The target was a cyclophilin-like domain-containing protein from Bacteroides, and the sequence used may be just one domain of it. The site lay mainly along its β-strands, bordered by loops and a little helix.

Target sequence: MAEKQDIPMNQFQIVTDADYVYVEKGNSQGKITAEDLMEQMGLFRKTFTIPAGGQFELPFDSGLITVQNYSQNHDKSVAILYANGRGNVIVSAGTISFFSDVEDKICVINTGDKTKYIIKNRTAKDRAVKVTFIQ

Starting nanobody (VHH): QVQLVESGGGLVQPGGSLRLSCVASGFTLRDYDMNWFRQAPGKEREFVAGVIWDDGYPYYADSVKGRFTVSRDDAKNTVYLQMNSLKPEDTGVYYCKRIDVKTAESLWGQGTQVTVSS

The predicted pose of the binder on its target:
Amino acid sequence: MAEKQDIPMNQFQIVTDADYVYVEKGNSQGKITAEDLMEQMGLFRKTFTIPAGGQFELPFDSGLITVQNYSQNHDKSVAILYANGRGNVIVSAGTISFFSDVEDKICVINTGDKTKYIIKNRTAKDRAVKVTFIQ
Amino acid sequence: QVQLVESGGGLVQPGGSLRLSCVASGFTLRDYDMNWFRQAPGKEREFVAGVIWDDGYPYYADSVKGRFTVSRDDAKNTVYLQMNSLKPEDTGVYYCKRIDVKTAESLWGQGTQVTVSS
């Protein structure tokens, strides 16, 4: 069975967004999702909602995090997260708690026997956030 | 006109599986965060799972992680919840919820009953 002809890379369109990234190693060819590639590079950046009483597992156990709470005073915060659930708050915000599970706040904490951080909505309302997390 | 309709609930034995569907009408799912909640009798609604609007990235409550899988089919304007290894404590009415990413305003579906019992 004859192989189909590949398109040379110099004929690819330049794009500004993609679902996948083409990869080669030696004679092997494959693909990785853009999200998986970004996470392997230690990058996470999303705008989303966390419902009241809900939570979201972040992809890293350490790094620099920025959390913006659009739905509550547009609060912005910055912290350094260590792998052991501790760290340093660089820019505090009244609606955001780091390292402690505090009622009526958006909380960024390590969950015991898990190494990845979570972001938890301890408020009574759904909250819209933007999270940037660099490992 | 704008509506969420859940289906796929039923009676199942412990260890069993169910697949819930949430069909959206009057809007495009991809523009909103979509969540599943559940409510046991006499309890408050609790978060179960969600998908993020732009890429369908899934996230879960601790109590269902590893057992439930949430997904979104943009072509069918439908969100799914695959529930495996069901336990009696999973019993309740399951609701689909749409949340506007910019305002956090929400819309609930009507719910579908899931009962896990011998």
């Amino acid at each position: 069975m004859a192989e189909k002809q590949d398109i040379p890379m110099n004929q690819f369109q330049i794009v500004t967004d993609a679902d996948y990234v083409y990869v080669e190693k030696g004679n092997s060819q494959g693909k990785i999702t853009a999200e998986d590639l970004m996470e392997q590079m230690g990058l996470f950046r999303k705008t989303f909602t966390i419902p009241a009483g809900g939570q979201f597992e972040l992809p890293f156990d350490s790094g620099l995090i920025t959390v913006q709470n659009y739905s509550q005073n547009h609060d912005k915060s910055v912290a350094i997260l260590y792998a052991n659930g501790r760290g340093n708050v660089i820019v505090s915000a009244g609606t955001i708690s780091f390292f402690s599970d505090v009622e009526d706040k958006i909380c960024v904490i390590n969950t015991g026997d898990k190494t990845k951080y979570i972001i938890k909505n301890r408020t009574a309302k759904d909250r819209a956030v933007k999270v940037t997390f660099i490992q | 006109q704008v509506q969420l309709v859940e289906s796929g609930g039923g009676l199942v034995q412990p260890g069993g599986s169910l697949r819930l569907s949430c069909v959206a009408s009057g809007f495009t799912l991809r523009d909103y965060d979509m969540n599943w909640f559940r409510q046991a009798p006499g309890k408050e609604r609790e978060f179960v799972a969600g998908v993020i609007w732009d890429d369908g990235y899934p996230y879960y409550a601790d109590s269902v992680k590893g057992r439930f899988t949430v997904s979104r089919d943009d072509a069918k304007n439908t969100v799914y919840l695959q529930m495996n290894s069901l336990k009696p404590e999973d019993t309740g009415v399951y609701y689909c919820k749409r949340i506007d990413v910019k305002t956090a305003e929400s819309l609930w579906g009507q719910g579908t009953q899931v009962t896990v019992s011998s």

All complexes were modelled, so the structures and binding outcomes are predictions rather than measurements. Numbering is sequential along each chain, not an antibody scheme, and every mutation was in the binder.

Trial 1 made A104I in CDR3, where the alanine touched target D126 and R127. The modelled interaction got much stronger, and this became the running best. The isoleucine lay against target D126 and A128, while binder I99 lost touch with D126. The larger, branched side chain probably covered surface that a methyl group could not reach.

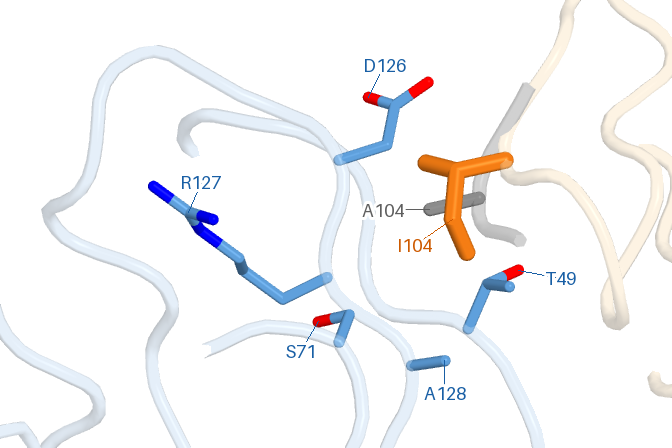
A104I near target D126, R127 and A128, with the old side chain gray, the new one orange and target residues blue. In every panel, a dashed line is a polar contact in that particular model; the description keeps to bonds found in a majority of the models.

Trial 2 combined W53Q/K97Y. W53 in CDR2 hydrogen-bonded to the backbone of target T47, and K97 in CDR3 formed a salt bridge with target D126. The pair was predicted to destabilize the complex greatly and was dropped. No reliable binding mode emerged. Tyrosine cannot replace lysine's charge, and glutamine lacks tryptophan's broad ring, so either could have been responsible.

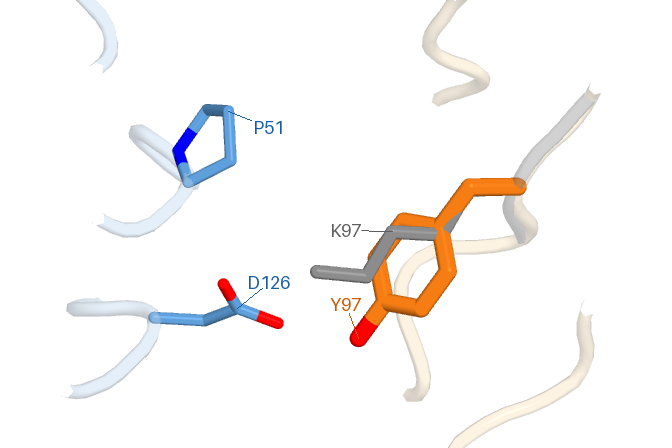
K97Y laid onto the earlier design's pose, near target P51 and D126.

Trial 3 tested D33S/I52V/Y57S. D33 in CDR1 hydrogen-bonded to target T49, including its backbone. In CDR2, I52 touched target F48 and F56, and Y57 touched target E35, K46 and F56. The modelled interaction got much weaker, and the binder's placement became uncertain. Shrinking all three side chains may have stripped away too much polar and nonpolar contact at once.

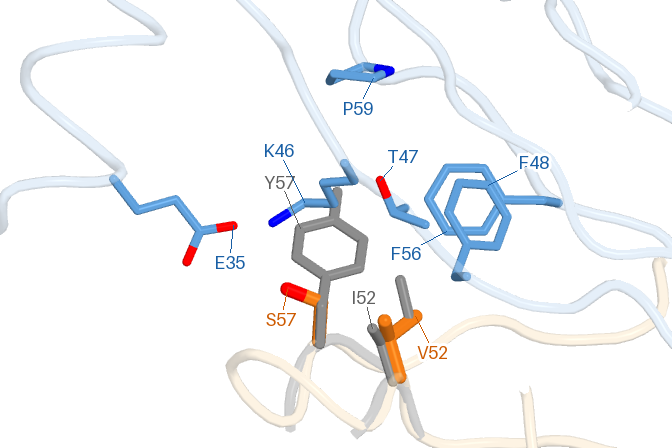
I52V and Y57S laid onto the earlier design's pose, near target K46, F48 and F56.

Trial 4 introduced D55Y/Y57F/I99M. D55 in CDR2 formed a salt bridge with target K46 but also sat near the like-charged target E35. Y57 rested against that same patch, and I99 in CDR3 against target T49. A large destabilization was predicted, with no dependable pose. Losing the salt bridge may have outweighed any relief from repulsion, though the other mutations confounded that reading.

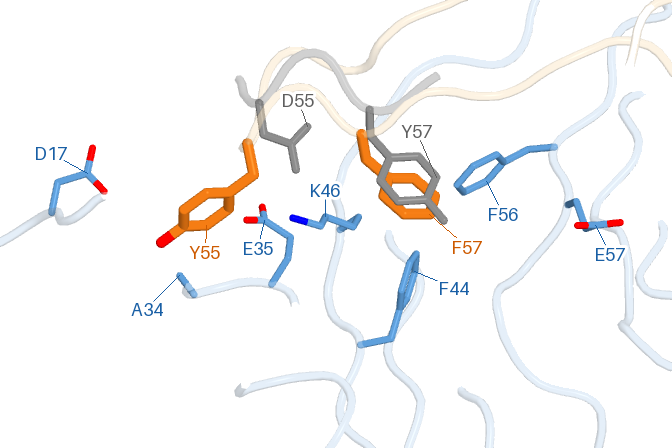
Y57F and D55Y with target E35, K46 and F56.

Trial 5 made D33Q/V101I/I104A, altering the hydrogen-bond partner of target T49, a CDR3 valine touching target T47 and T49, and the isoleucine beside target D126 and A128. The modelled interaction was far weaker, and the binder could not be placed with confidence. Undoing trial 1 probably contributed, and the longer, neutral glutamine may have fitted T49 poorly.

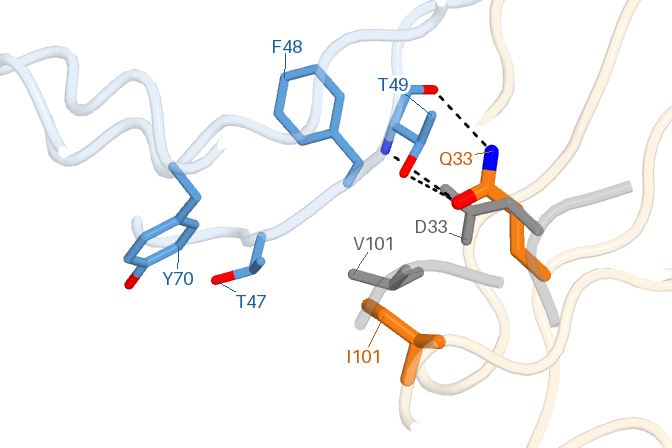
D33Q and V101I with target T47, F48 and T49.

Trial 6 paired Y59H/I99R. Y59 in CDR2 hydrogen-bonded to the backbone of target T49 and leaned on target F56, while I99 also touched T49. This was predicted to destabilize the complex severely, leaving the trial 1 design as the running best. The pose was unresolved, but a shorter ring and a long, charged arginine may have suited these close contacts badly.

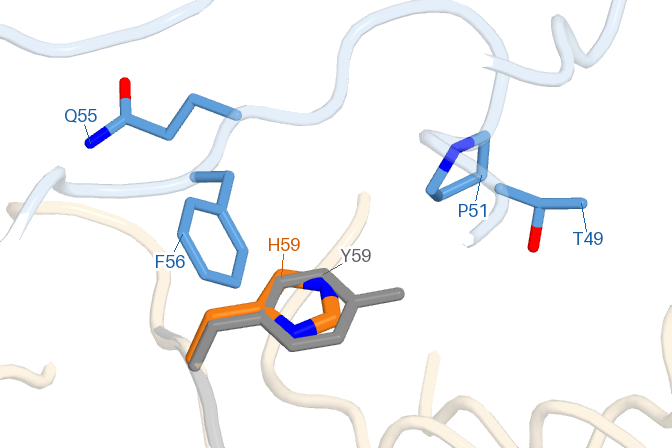
Y59H laid onto the earlier design's pose, near target T49 and F56.

Trial 7 tried I52V/V101P, at the isoleucine against target F48 and F56 and the valine against target T47 and T49. The modelled interaction got stronger, and both mutations were carried forward. V52 kept only F48, and P101 just grazed T49 and A128. Elsewhere, binder Y60 gained a backbone hydrogen bond to target Q55, and binder I99 reached target P51 and D126. Since the mutated residues themselves made less contact, the benefit may have come from the binder settling differently.

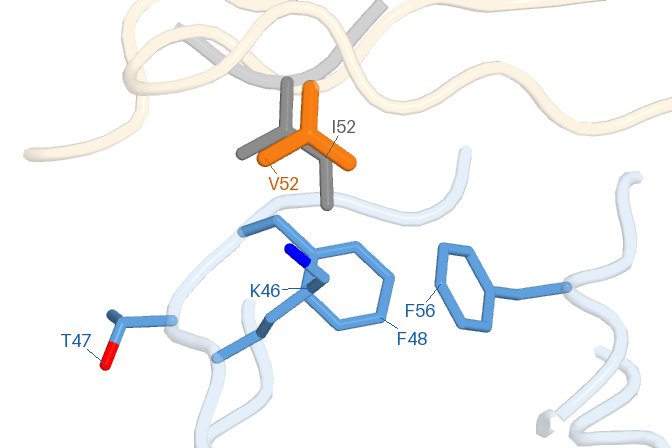
I52V with target F48 and F56.

Trial 8 made Y57F alone, at the tyrosine lying against target K46 and F56. It was predicted to destabilize the complex, so tyrosine stayed. Phenylalanine kept the same neighbours, and the contacts did not explain the loss. The hydroxyl was the only chemical difference, suggesting that this partly charged patch favored a ring with a polar tip.

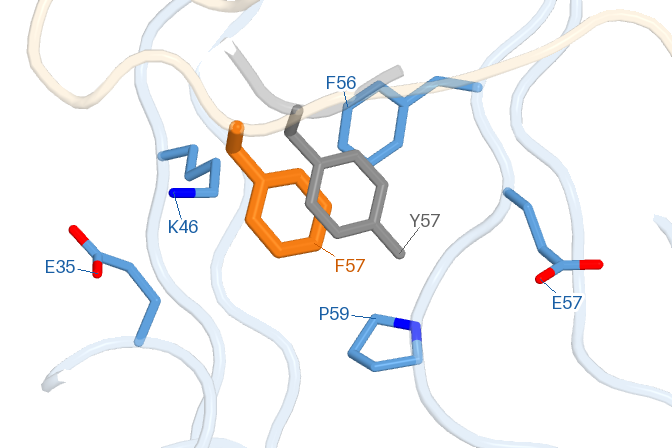
Y57F with target E35, K46 and F56.

Trial 9 combined D33E/V52I. Both old residues touched target F48, and D33 also held its hydrogen bonds to target T49. The modelled interaction weakened sharply, with no trustworthy pose. Isoleucine had been compatible with a defined pose earlier, which cast suspicion on glutamate: it kept the charge but may have been too long for the T49 geometry.

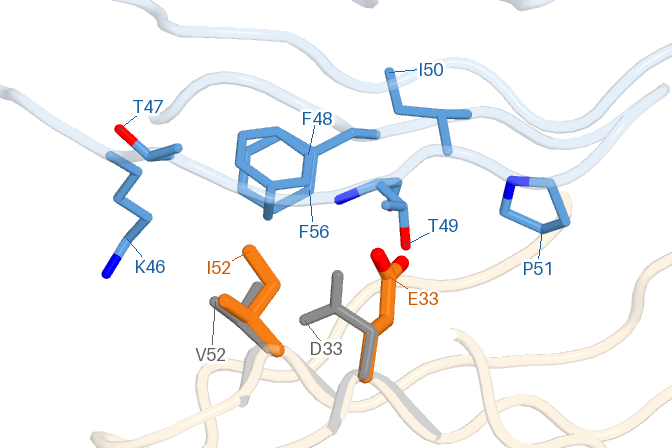
D33E and V52I laid onto the earlier design's pose, near target F48, T49 and F56.

Trial 10 tested W53R/Y59R, replacing aromatics that hydrogen-bonded to the target backbone at T47 and T49, respectively. The prediction was a much less stable complex. R53 kept the T47 bond, and R59 still touched target F56, as binder V52 now did too, but R59 lost the T49 bond. Flexible, charged chains were probably poor substitutes for rigid rings here.

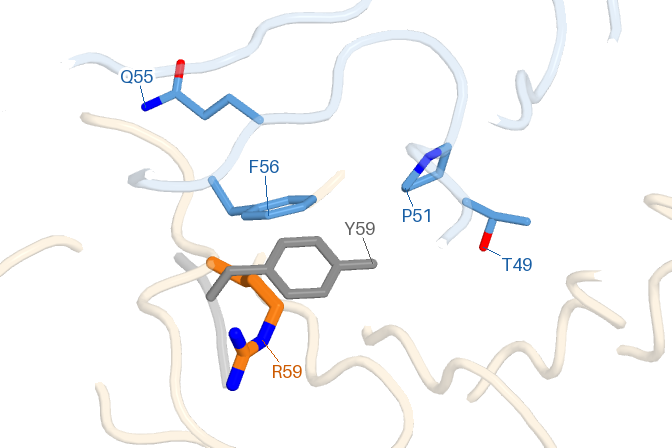
Y59R with target T49, P51 and F56.

Trial 11 made P101L, where the proline only brushed target T49 and A128. The modelled interaction got far weaker, and no convincing pose remained. Valine and proline had both been accommodated, so leucine may have been too bulky for this spot.

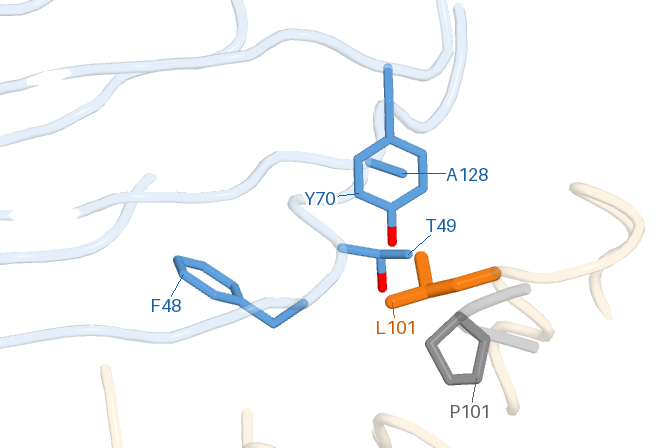
P101L laid onto the earlier design's pose, near target T49 and A128.

Trial 12 introduced D33N/Y59F, at two residues that hydrogen-bonded to target T49. It was predicted to destabilize the complex heavily and was not kept. The binder adopted a different pose, with N33 against target H74 and F59 against target Y70 and A128. Removing the charge and the hydroxyl together may have loosened the hold on the T49 strand.

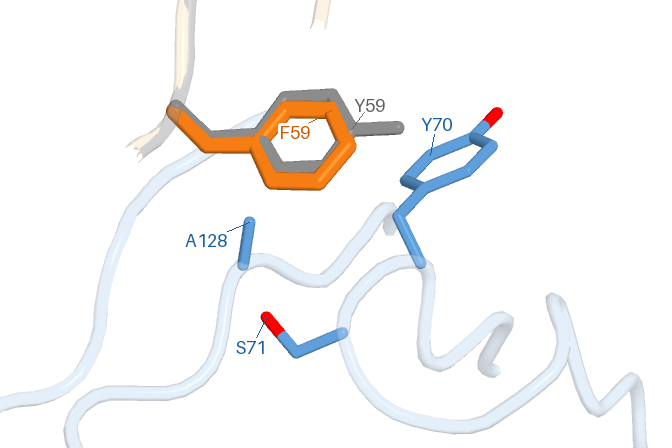
Y59F with the old binder laid onto the new pose, near target Y70, S71 and A128.

Trial 13 made V52I/P101I/I104A. V52 touched target F48, P101 skimmed target T49 and A128, and I104 covered target S71, D126 and A128. The modelled interaction got much weaker, so the trial 7 design remained the running best. I52 regained F56 and I101 touched T49, but A104 hardly reached D126. Binder N35 and I99 also lost target P51, and the bond from binder Y60 disappeared. Given trial 1, shrinking position 104 was a likely contributor.

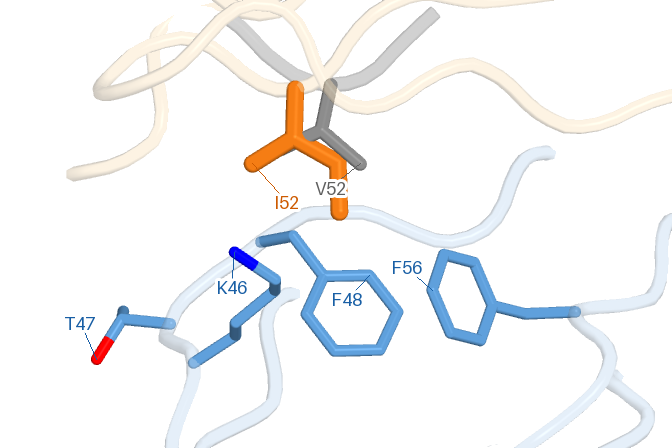
V52I with target F48 and F56.

Trial 14 combined D54S/Y59W/P101V. D54 in CDR2 had no consistent target contact, Y59 bonded to the target T49 backbone and touched F56, and P101 lightly met target T49 and A128. The set was predicted to stabilize the complex and became the running best. W59 spread over target I50, P51, Q55 and F56, V101 rested on T49, and S54 still had no steady partner. Binder Y57 gained target F44, while the contacts of binder N35, F47 and Y60 with target P51, G54 and Q55, respectively, were lost. The broad indole plausibly made up for the missing T49 hydrogen bond, although no mutation was isolated.

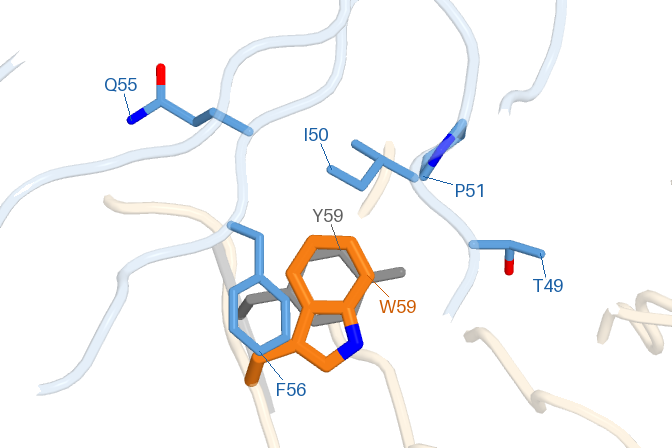
Y59W with target I50, P51, Q55 and F56.

Trial 15 paired D33Q/W59Y, at the aspartate bonded to target T49 and the tryptophan spanning target I50, P51, Q55 and F56. The modelled interaction became far weaker, and the pose was uncertain. Tyrosine had served at position 59 before, so disrupting D33 was the likelier main cause.

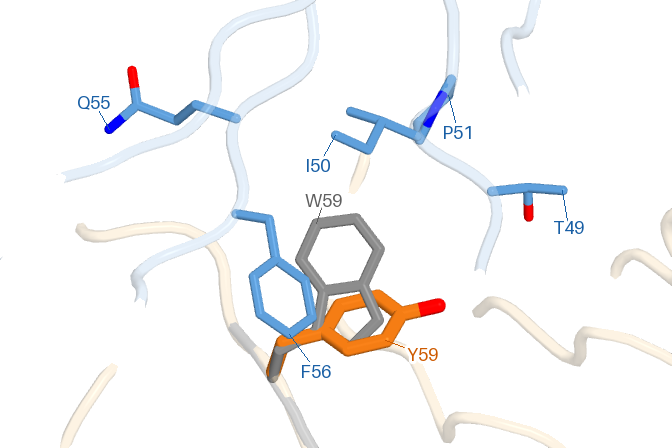
W59Y laid onto the earlier design's pose, near target I50, P51, Q55 and F56.

The best design overall came from trial 14 and carried I52V/D54S/Y59W/A104I relative to the start. Its modelled interaction was much stronger than the starting one, and its interface was confidently predicted.

Final sequence: QVQLVESGGGLVQPGGSLRLSCVASGFTLRDYDMNWFRQAPGKEREFVAGVVWSDGYPWYADSVKGRFTVSRDDAKNTVYLQMNSLKPEDTGVYYCKRIDVKTIESLWGQGTQVTVSS

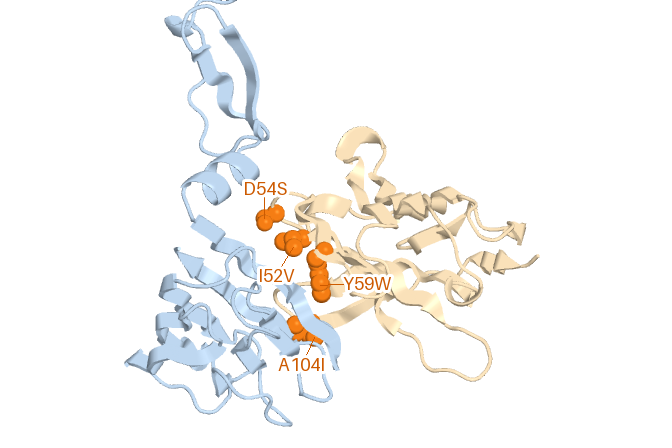
The final complex, with the target pale blue, the binder pale orange and side chains that differ from the start as orange spheres.

The predictions favored a binder that gripped the target's T47–T49 strand through hydrogen bonds from D33 and W53, with compact nonpolar residues alongside: valine at 52 against F48, and I99 and V101 against T49. They favored isoleucine over alanine at binder 104, by target S71 and D126–A128. Large aromatics suited the area around target P51 and F56, with tryptophan at binder 59 and framework F37 and F47 also meeting P51. Tyrosine was preferred to phenylalanine at binder 57, and in the final model it hydrogen-bonded to target E39. Binder D55, K65 and K97 formed salt bridges with target K46, E57 and D126, respectively, though none was tested alone.

The clearest things to avoid, by these predictions, were leucine at 101, alanine at 104 and losing the hydroxyl at 57. Every variant that replaced D33 or W53, or introduced an arginine, also fared far worse, but those mutations always came with others, so that warning is less certain.